# Side-chain swaps in a minibinder against an actinomycete alpha/beta hydrolase

Target, an alpha/beta hydrolase from Actinomycetes (possibly a single domain): MVGGTDPADTVLVGHSIGGVNVLRLLETHDPDRDGRFAGAVLVATPARDVGYEALEEFFAAPLDWPRIRRAATSIRVLTAVDDPVLAPDPIEHVRTFATELGATATVTAGGAHFGATPDDHIELPEVVHLIRDCLTGPR

Starting binder, 67 residues: SKKLKRDNINIIIIFSWIDKKDDLVQITFIARIRNGKYTYEVDGDEDDLEIASKNSKIFKDILEELL

Folding the sequences together gives this model.
Amino acid sequence: MVGGTDPADTVLVGHSIGGVNVLRLLETHDPDRDGRFAGAVLVATPARDVGYEALEEFFAAPLDWPRIRRAATSIRVLTAVDDPVLAPDPIEHVRTFATELGATATVTAGGAHFGATPDDHIELPEVVHLIRDCLTGPR
Amino acid sequence: SKKLKRDNINIIIIFSWIDKKDDLVQITFIARIRNGKYTYEVDGDEDDLEIASKNSKIFKDILEELL
């Protein structure tokens, strides 16, 4: 990963498949050796394969939720109810992260996939807020 | 709303999406924040980086707002 990086000073942010990459990074992290990451922010992130061929490798093995949970001090989720990629029920994914990871979630009525293409928008104020939240400690 | 208290902070942002060809695009932004200033690097293949200029702006905007 990034050399010279102390996990305790690091917030990981992932959008969509990038959020699944964050989950896999956390899954392989050894907090007993290196300490926990300050936080992880999962934006528009699926908790399971949602039928896209490109996602198959990311979900080929079950996620080890207990290992992921131990690897970061704070886990935050940002998900829109109208996200077409996380259909039919984007809230299902929020529920999984909350129950398995102890995550705190921000759910918005709109925003769709929060930047599915270069022309889309990420909700900048919400993401900045969640990053700051991770850096000021758990809730 | 206030300034970050920590002297040494790292922010790693992974943007990922499926393009019009149904191919995975992934760009990783890595920032090191020290003493109110930041340096950053971007990781991704050349084709992905060319189409990710908007994501680079979003990443920088996040950093500026955090500082």

The binder's first strand pairs with the target strand running from T10 to H15. Its second strand reaches target I17, N21 and F58, its helix lies along target I122 to R132, and its N-terminal loop meets target L135.

All structures and binding effects are model predictions, and experiments might show otherwise. Each variant is compared with the template, the best design up to that point.

## 1. L4R/S16L/L66E

With L4R/S16L/L66E, predicted binding goes down sharply. In the binder's loop, R4 gives up packing on target L135 and sits by the like-charged R139. On the first strand, L16 extends from target I17 to G18, N21 and F58. At the helix end, E66 gains a salt bridge to target R132 but loses I131. Any of these could contribute, and none is kept.

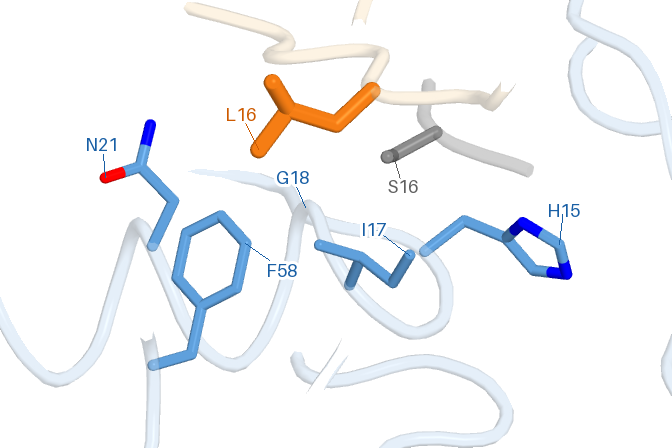
S16L beside target H15, I17, G18, N21 and F58, with the old side chain gray, the new one orange and target residues blue. Here and below, any dashes link polar atoms that lie close in one sampled model; the description keeps to bonds found in a majority of the models.

## 2. N10D/N55S

N10D/N55S gives a stronger predicted binder and becomes the template. Binder D10 keeps the backbone pairing with target D9 and V11 but loses the asparagine's hydrogen bond to T10. Helix position 55 has no stable target contact before or after. Binder D22 no longer lies near the like-charged target E53, which may help, but the contacts offer no clear explanation.

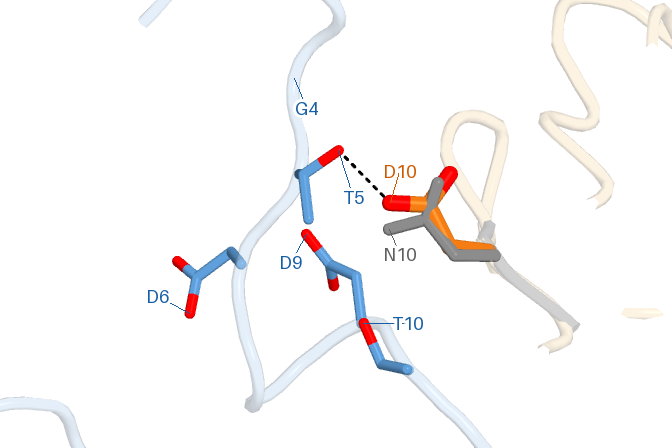
N10D with target T5, D9 and T10.

## 3. I58M

If I58M is introduced, binding is expected to weaken. The isoleucine in the binder's helix only grazes target L124, and methionine merely brushes I122 and L124. The more flexible side chain apparently earns no firm packing in return, so the template stands.

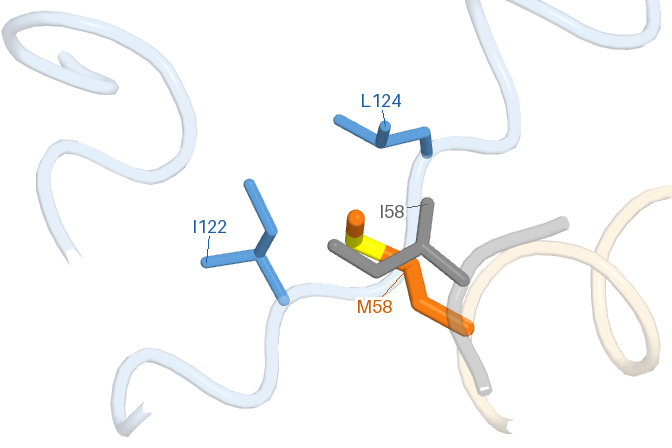
I58M with target I122 and L124.

## 4. R6E/R32Q/L66F

Predicted binding falls steeply with R6E/R32Q/L66F. Binder R6 forms a salt bridge with target D9, hydrogen-bonds to the backbone of A8 and L135, and packs on L135. Glutamate does none of this. On the second strand, Q32 gains a hydrogen bond to the target G3 backbone, while F66 adds packing on L135. Charge reversal beside D9 is the likeliest cost, though it is not tested alone. The variant is dropped.

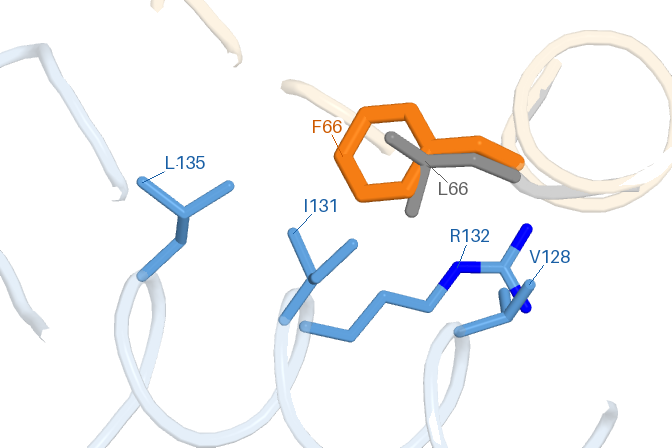
L66F with target V128, I131, R132 and L135.

## 5. I9R/I13W/S16L

I9R/I13W/S16L yields a much weaker predicted binder and is discarded. All three swaps lie on the first strand. R9 gains a hydrogen bond to the target L135 backbone, while binder R6 loses its hold on A8 and L135. W13 reaches beyond target V13 to V127. L16 packs more widely but gives up serine's hydrogen bond to the target G18 backbone. The added contacts evidently do not cover the losses.

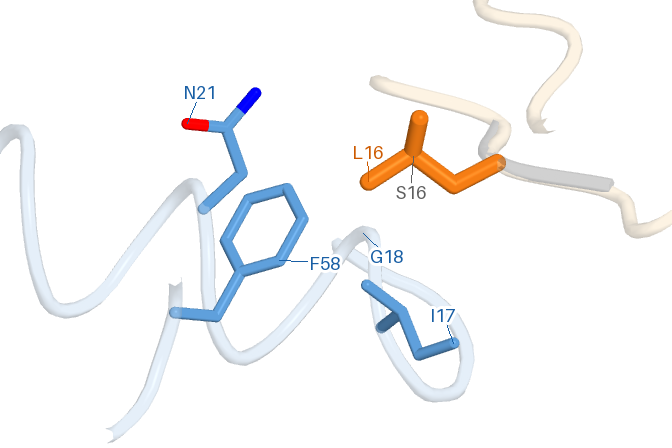
S16L with target I17, G18, N21 and F58.

## 6. W17S

If W17S is made alone, modelled binding weakens, and the template is unchanged. The tryptophan on the binder's first strand packs on target H15 and G115. Serine offers only a hydrogen bond to the A116 backbone, which in this setting seems a poor exchange for the ring.

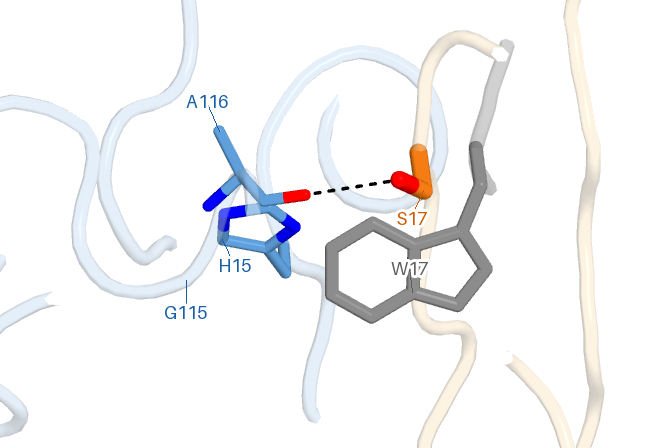
W17S with target H15, G115 and A116.

## 7. S16L

With S16L by itself, predicted binding drops sharply. Leucine packs on target I17, G18 and F58, but its side chain cannot hydrogen-bond to the G18 backbone, and binder L24 loses contact with I17. The position appears to need something small and polar. This swap could account for much of the loss in variants 1 and 5, and it is again rejected.

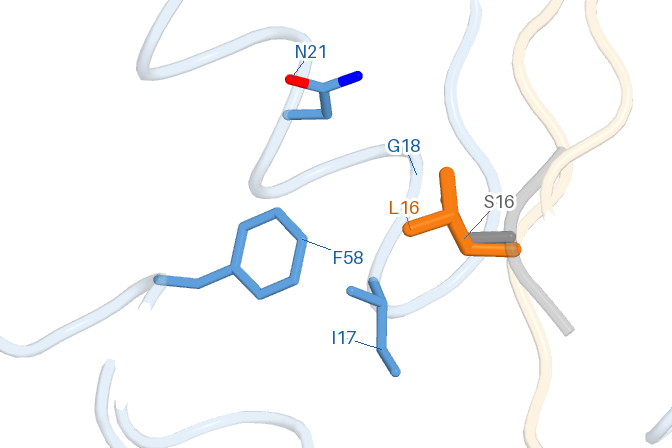
S16L with target I17, G18, N21 and F58.

## 8. K5A/L66M

K5A/L66M leaves a far weaker binder in the model and is not kept. A5 removes a positive charge from the binder's loop near target R139, which would ordinarily help. M66 keeps target V128, I131 and the hydrogen bond to R132, but no longer packs on R132. These modest changes do not explain so large a loss.

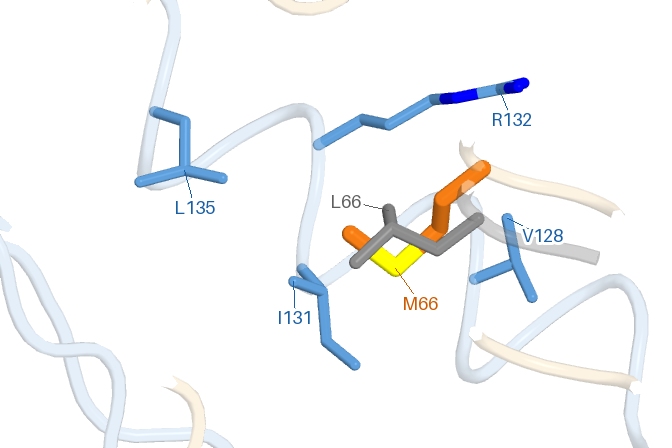
L66M with target V128, I131, R132 and L135.

## 9. L4F/L24Y/I58N

If L4F/L24Y/I58N is introduced, binding is expected to weaken greatly. Binder F4 packs on target R132 and L135, which leucine only skims. Y24, on the second strand, keeps target I17 and F58 and adds a hydrogen bond to N21. N58 meets target H121 instead of L124. A polar amide may suit this largely nonpolar patch poorly, but the effects cannot be separated. The template stands.

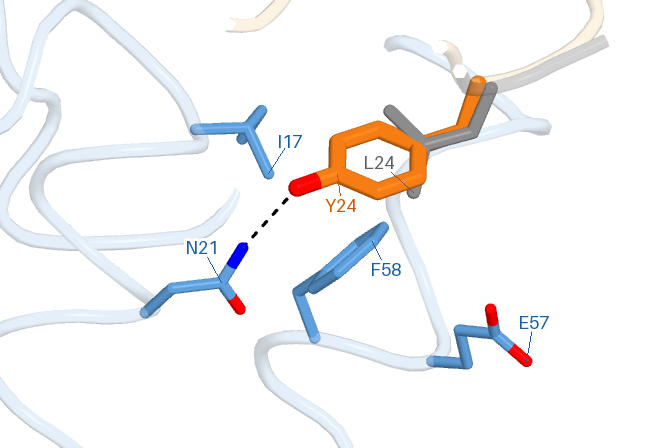
L24Y with target I17, N21, E57 and F58.

## 10. R6M/I62M

Predicted binding goes down steeply with R6M/I62M, and both swaps are dropped. Binder M6 still packs on target L135 but loses the D9 salt bridge and the hydrogen bonds to the target backbone. In the helix, M62 packs more closely on target V127 and V128. Together with variant 4, this suggests that arginine's charged head matters at position 6.

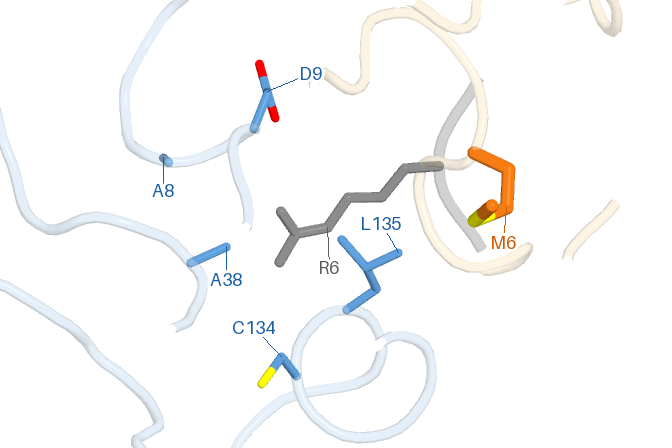
R6M with target A8, D9 and L135.

## 11. I11K

I11K makes a much weaker predicted binder and is rejected. The isoleucine on the binder's first strand packs on target V11 and I131, whereas lysine only grazes D9. The binder shifts, and its D10 loses backbone pairing with target D9 and V11. A charge in this hydrophobic spot probably pries the paired strands apart.

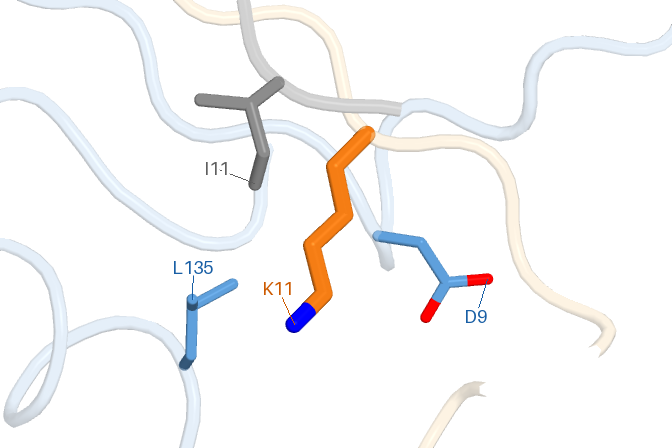
I11K with target D9 and L135, the old binder laid onto the new pose.

## 12. R34A/I58L/E65Q

If R34A/I58L/E65Q is introduced, modelled binding weakens. On the second strand, A34 gives up a marginal contact with target G4. In the helix, L58 packs properly on target L124, and Q65 keeps glutamate's contacts with V128 and R132. The contacts do not account for the decline, and the template is retained.

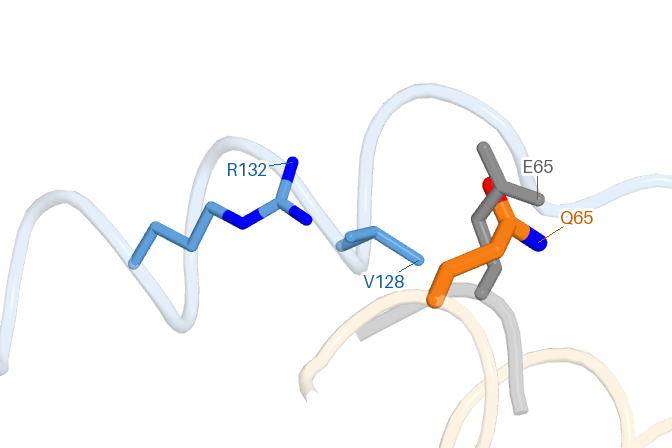
E65Q with target V128 and R132.

## 13. E65P

With E65P, predicted binding falls sharply. Proline preserves the packing on target V128 and the hydrogen bond from the binder backbone to R132, so the cause probably lies within the binder. Proline lacks a backbone NH and may distort the end of the helix. The swap is discarded.

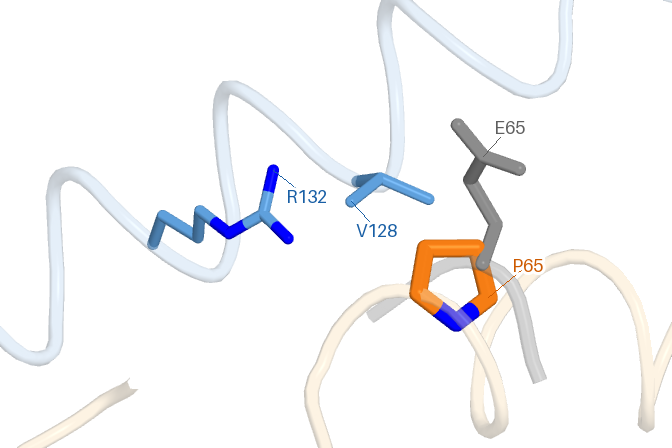
E65P with target V128 and R132.

## 14. W17S/R32Y/D61N

W17S/R32Y/D61N produces a stronger predicted binder and becomes the template. Binder S17 has no stable target contact, and Y32 only brushes target T5. In the helix, N61 packs on target I122, where aspartate made no lasting contact, and I58 settles onto L124. Since W17S was unfavorable alone, the gain presumably depends on one or both of its companions, perhaps through a better-seated helix.

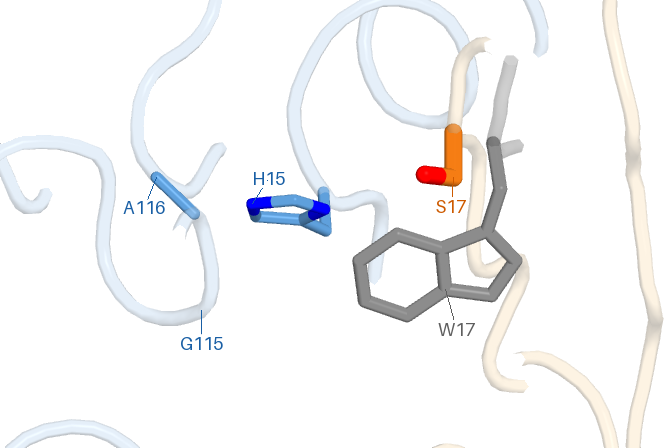
W17S with target H15, G115 and A116.

## 15. I58L

If I58L is made on this template, binding is expected to improve, and the swap is carried forward. Leucine keeps target I122 and L124 and adds A116 and E123. Binder I62 also packs on L124, and S17 gains a hydrogen bond to target T117. Leucine's shape seems to fit this patch better. The decline in variant 12 may therefore reflect its other swaps or the earlier template.

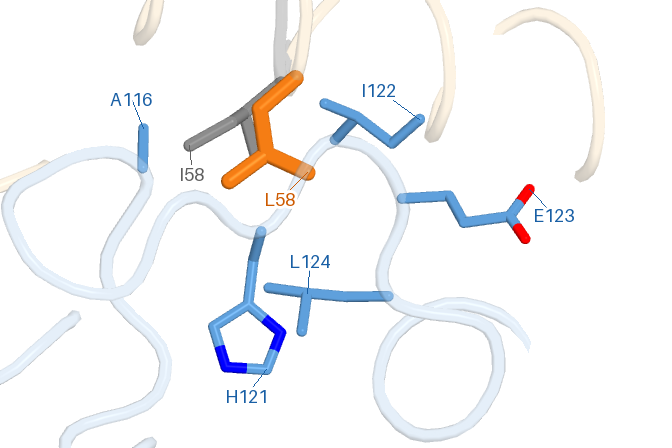
I58L with target A116, I122, E123 and L124.

## 16. D10E/F15R

Predicted binding goes down sharply with D10E/F15R, both on the first strand. E10 preserves the backbone pairing and adds packing on target T5. R15 packs on target H15 and hydrogen-bonds to the G115 backbone. However, binder S16 and S17 lose hydrogen bonds to target H15 and T117, respectively. The arginine may disturb these neighbors, but it is not tested alone. Neither swap is kept.

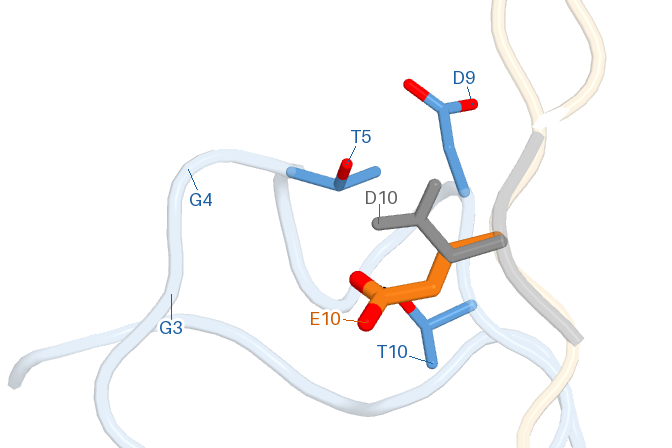
D10E with target T5, D9 and T10.

## 17. K2N/L66F

K2N/L66F leaves the binder about equally good by prediction, so the template stays. In the loop, N2 loses the hydrogen bond from the binder backbone to target R132, while F66 adds packing on L135. The two may offset each other. Phenylalanine is tolerated here, which points toward the other swaps as the problem in variant 4.

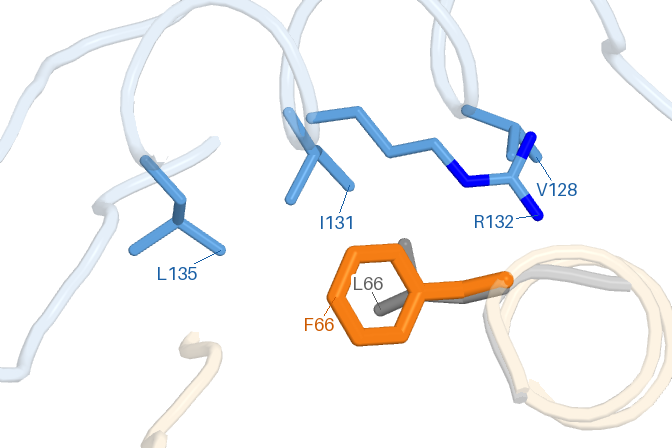
L66F with target V128, I131, R132 and L135.

## The resulting design

The best design is variant 15, which carries N10D/W17S/R32Y/N55S/I58L/D61N. It is predicted to bind far better than the starting design, with a confidently modelled interface.

Final sequence: SKKLKRDNIDIIIIFSSIDKKDDLVQITFIAYIRNGKYTYEVDGDEDDLEIASKSSKLFKNILEELL

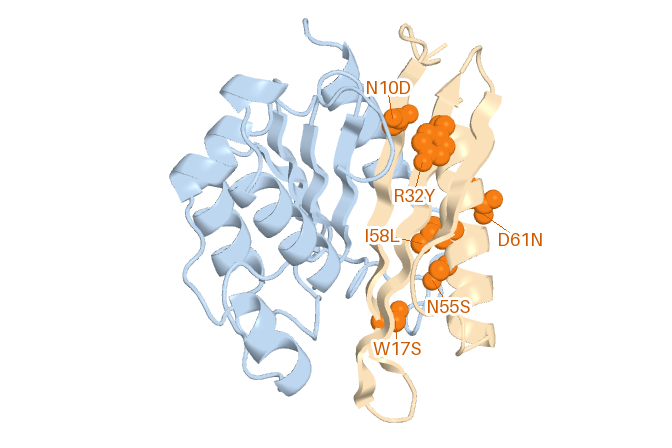
The final complex, with the target pale blue, the binder pale orange and the side chains that differ from the start as orange spheres.

## What the target favors

The predictions favor a binder strand whose positions 10, 12 and 14 pair with the target backbone from D9 to H15. Binder position 11 needs a hydrophobic side chain against target V11 and I131, and position 16 does best as a small serine bonded to the G18 backbone. Arginine appears preferred at binder position 6, opposite target D9, although it was replaced only alongside other swaps.

On the helix, the predictions favor leucine at 58 against target I122 and L124. The best design continues this nonpolar face with I62 and L66 over target V128 and I131, and its L24 covers target I17 and F58.

The swaps to avoid are lysine at 11, leucine at 16, methionine at 58 and proline at 65. Tryptophan at 17 is dispensable only in the company of other changes. Extra contacts alone are a poor guide, especially when they come at the expense of hydrogen bonds to the target backbone.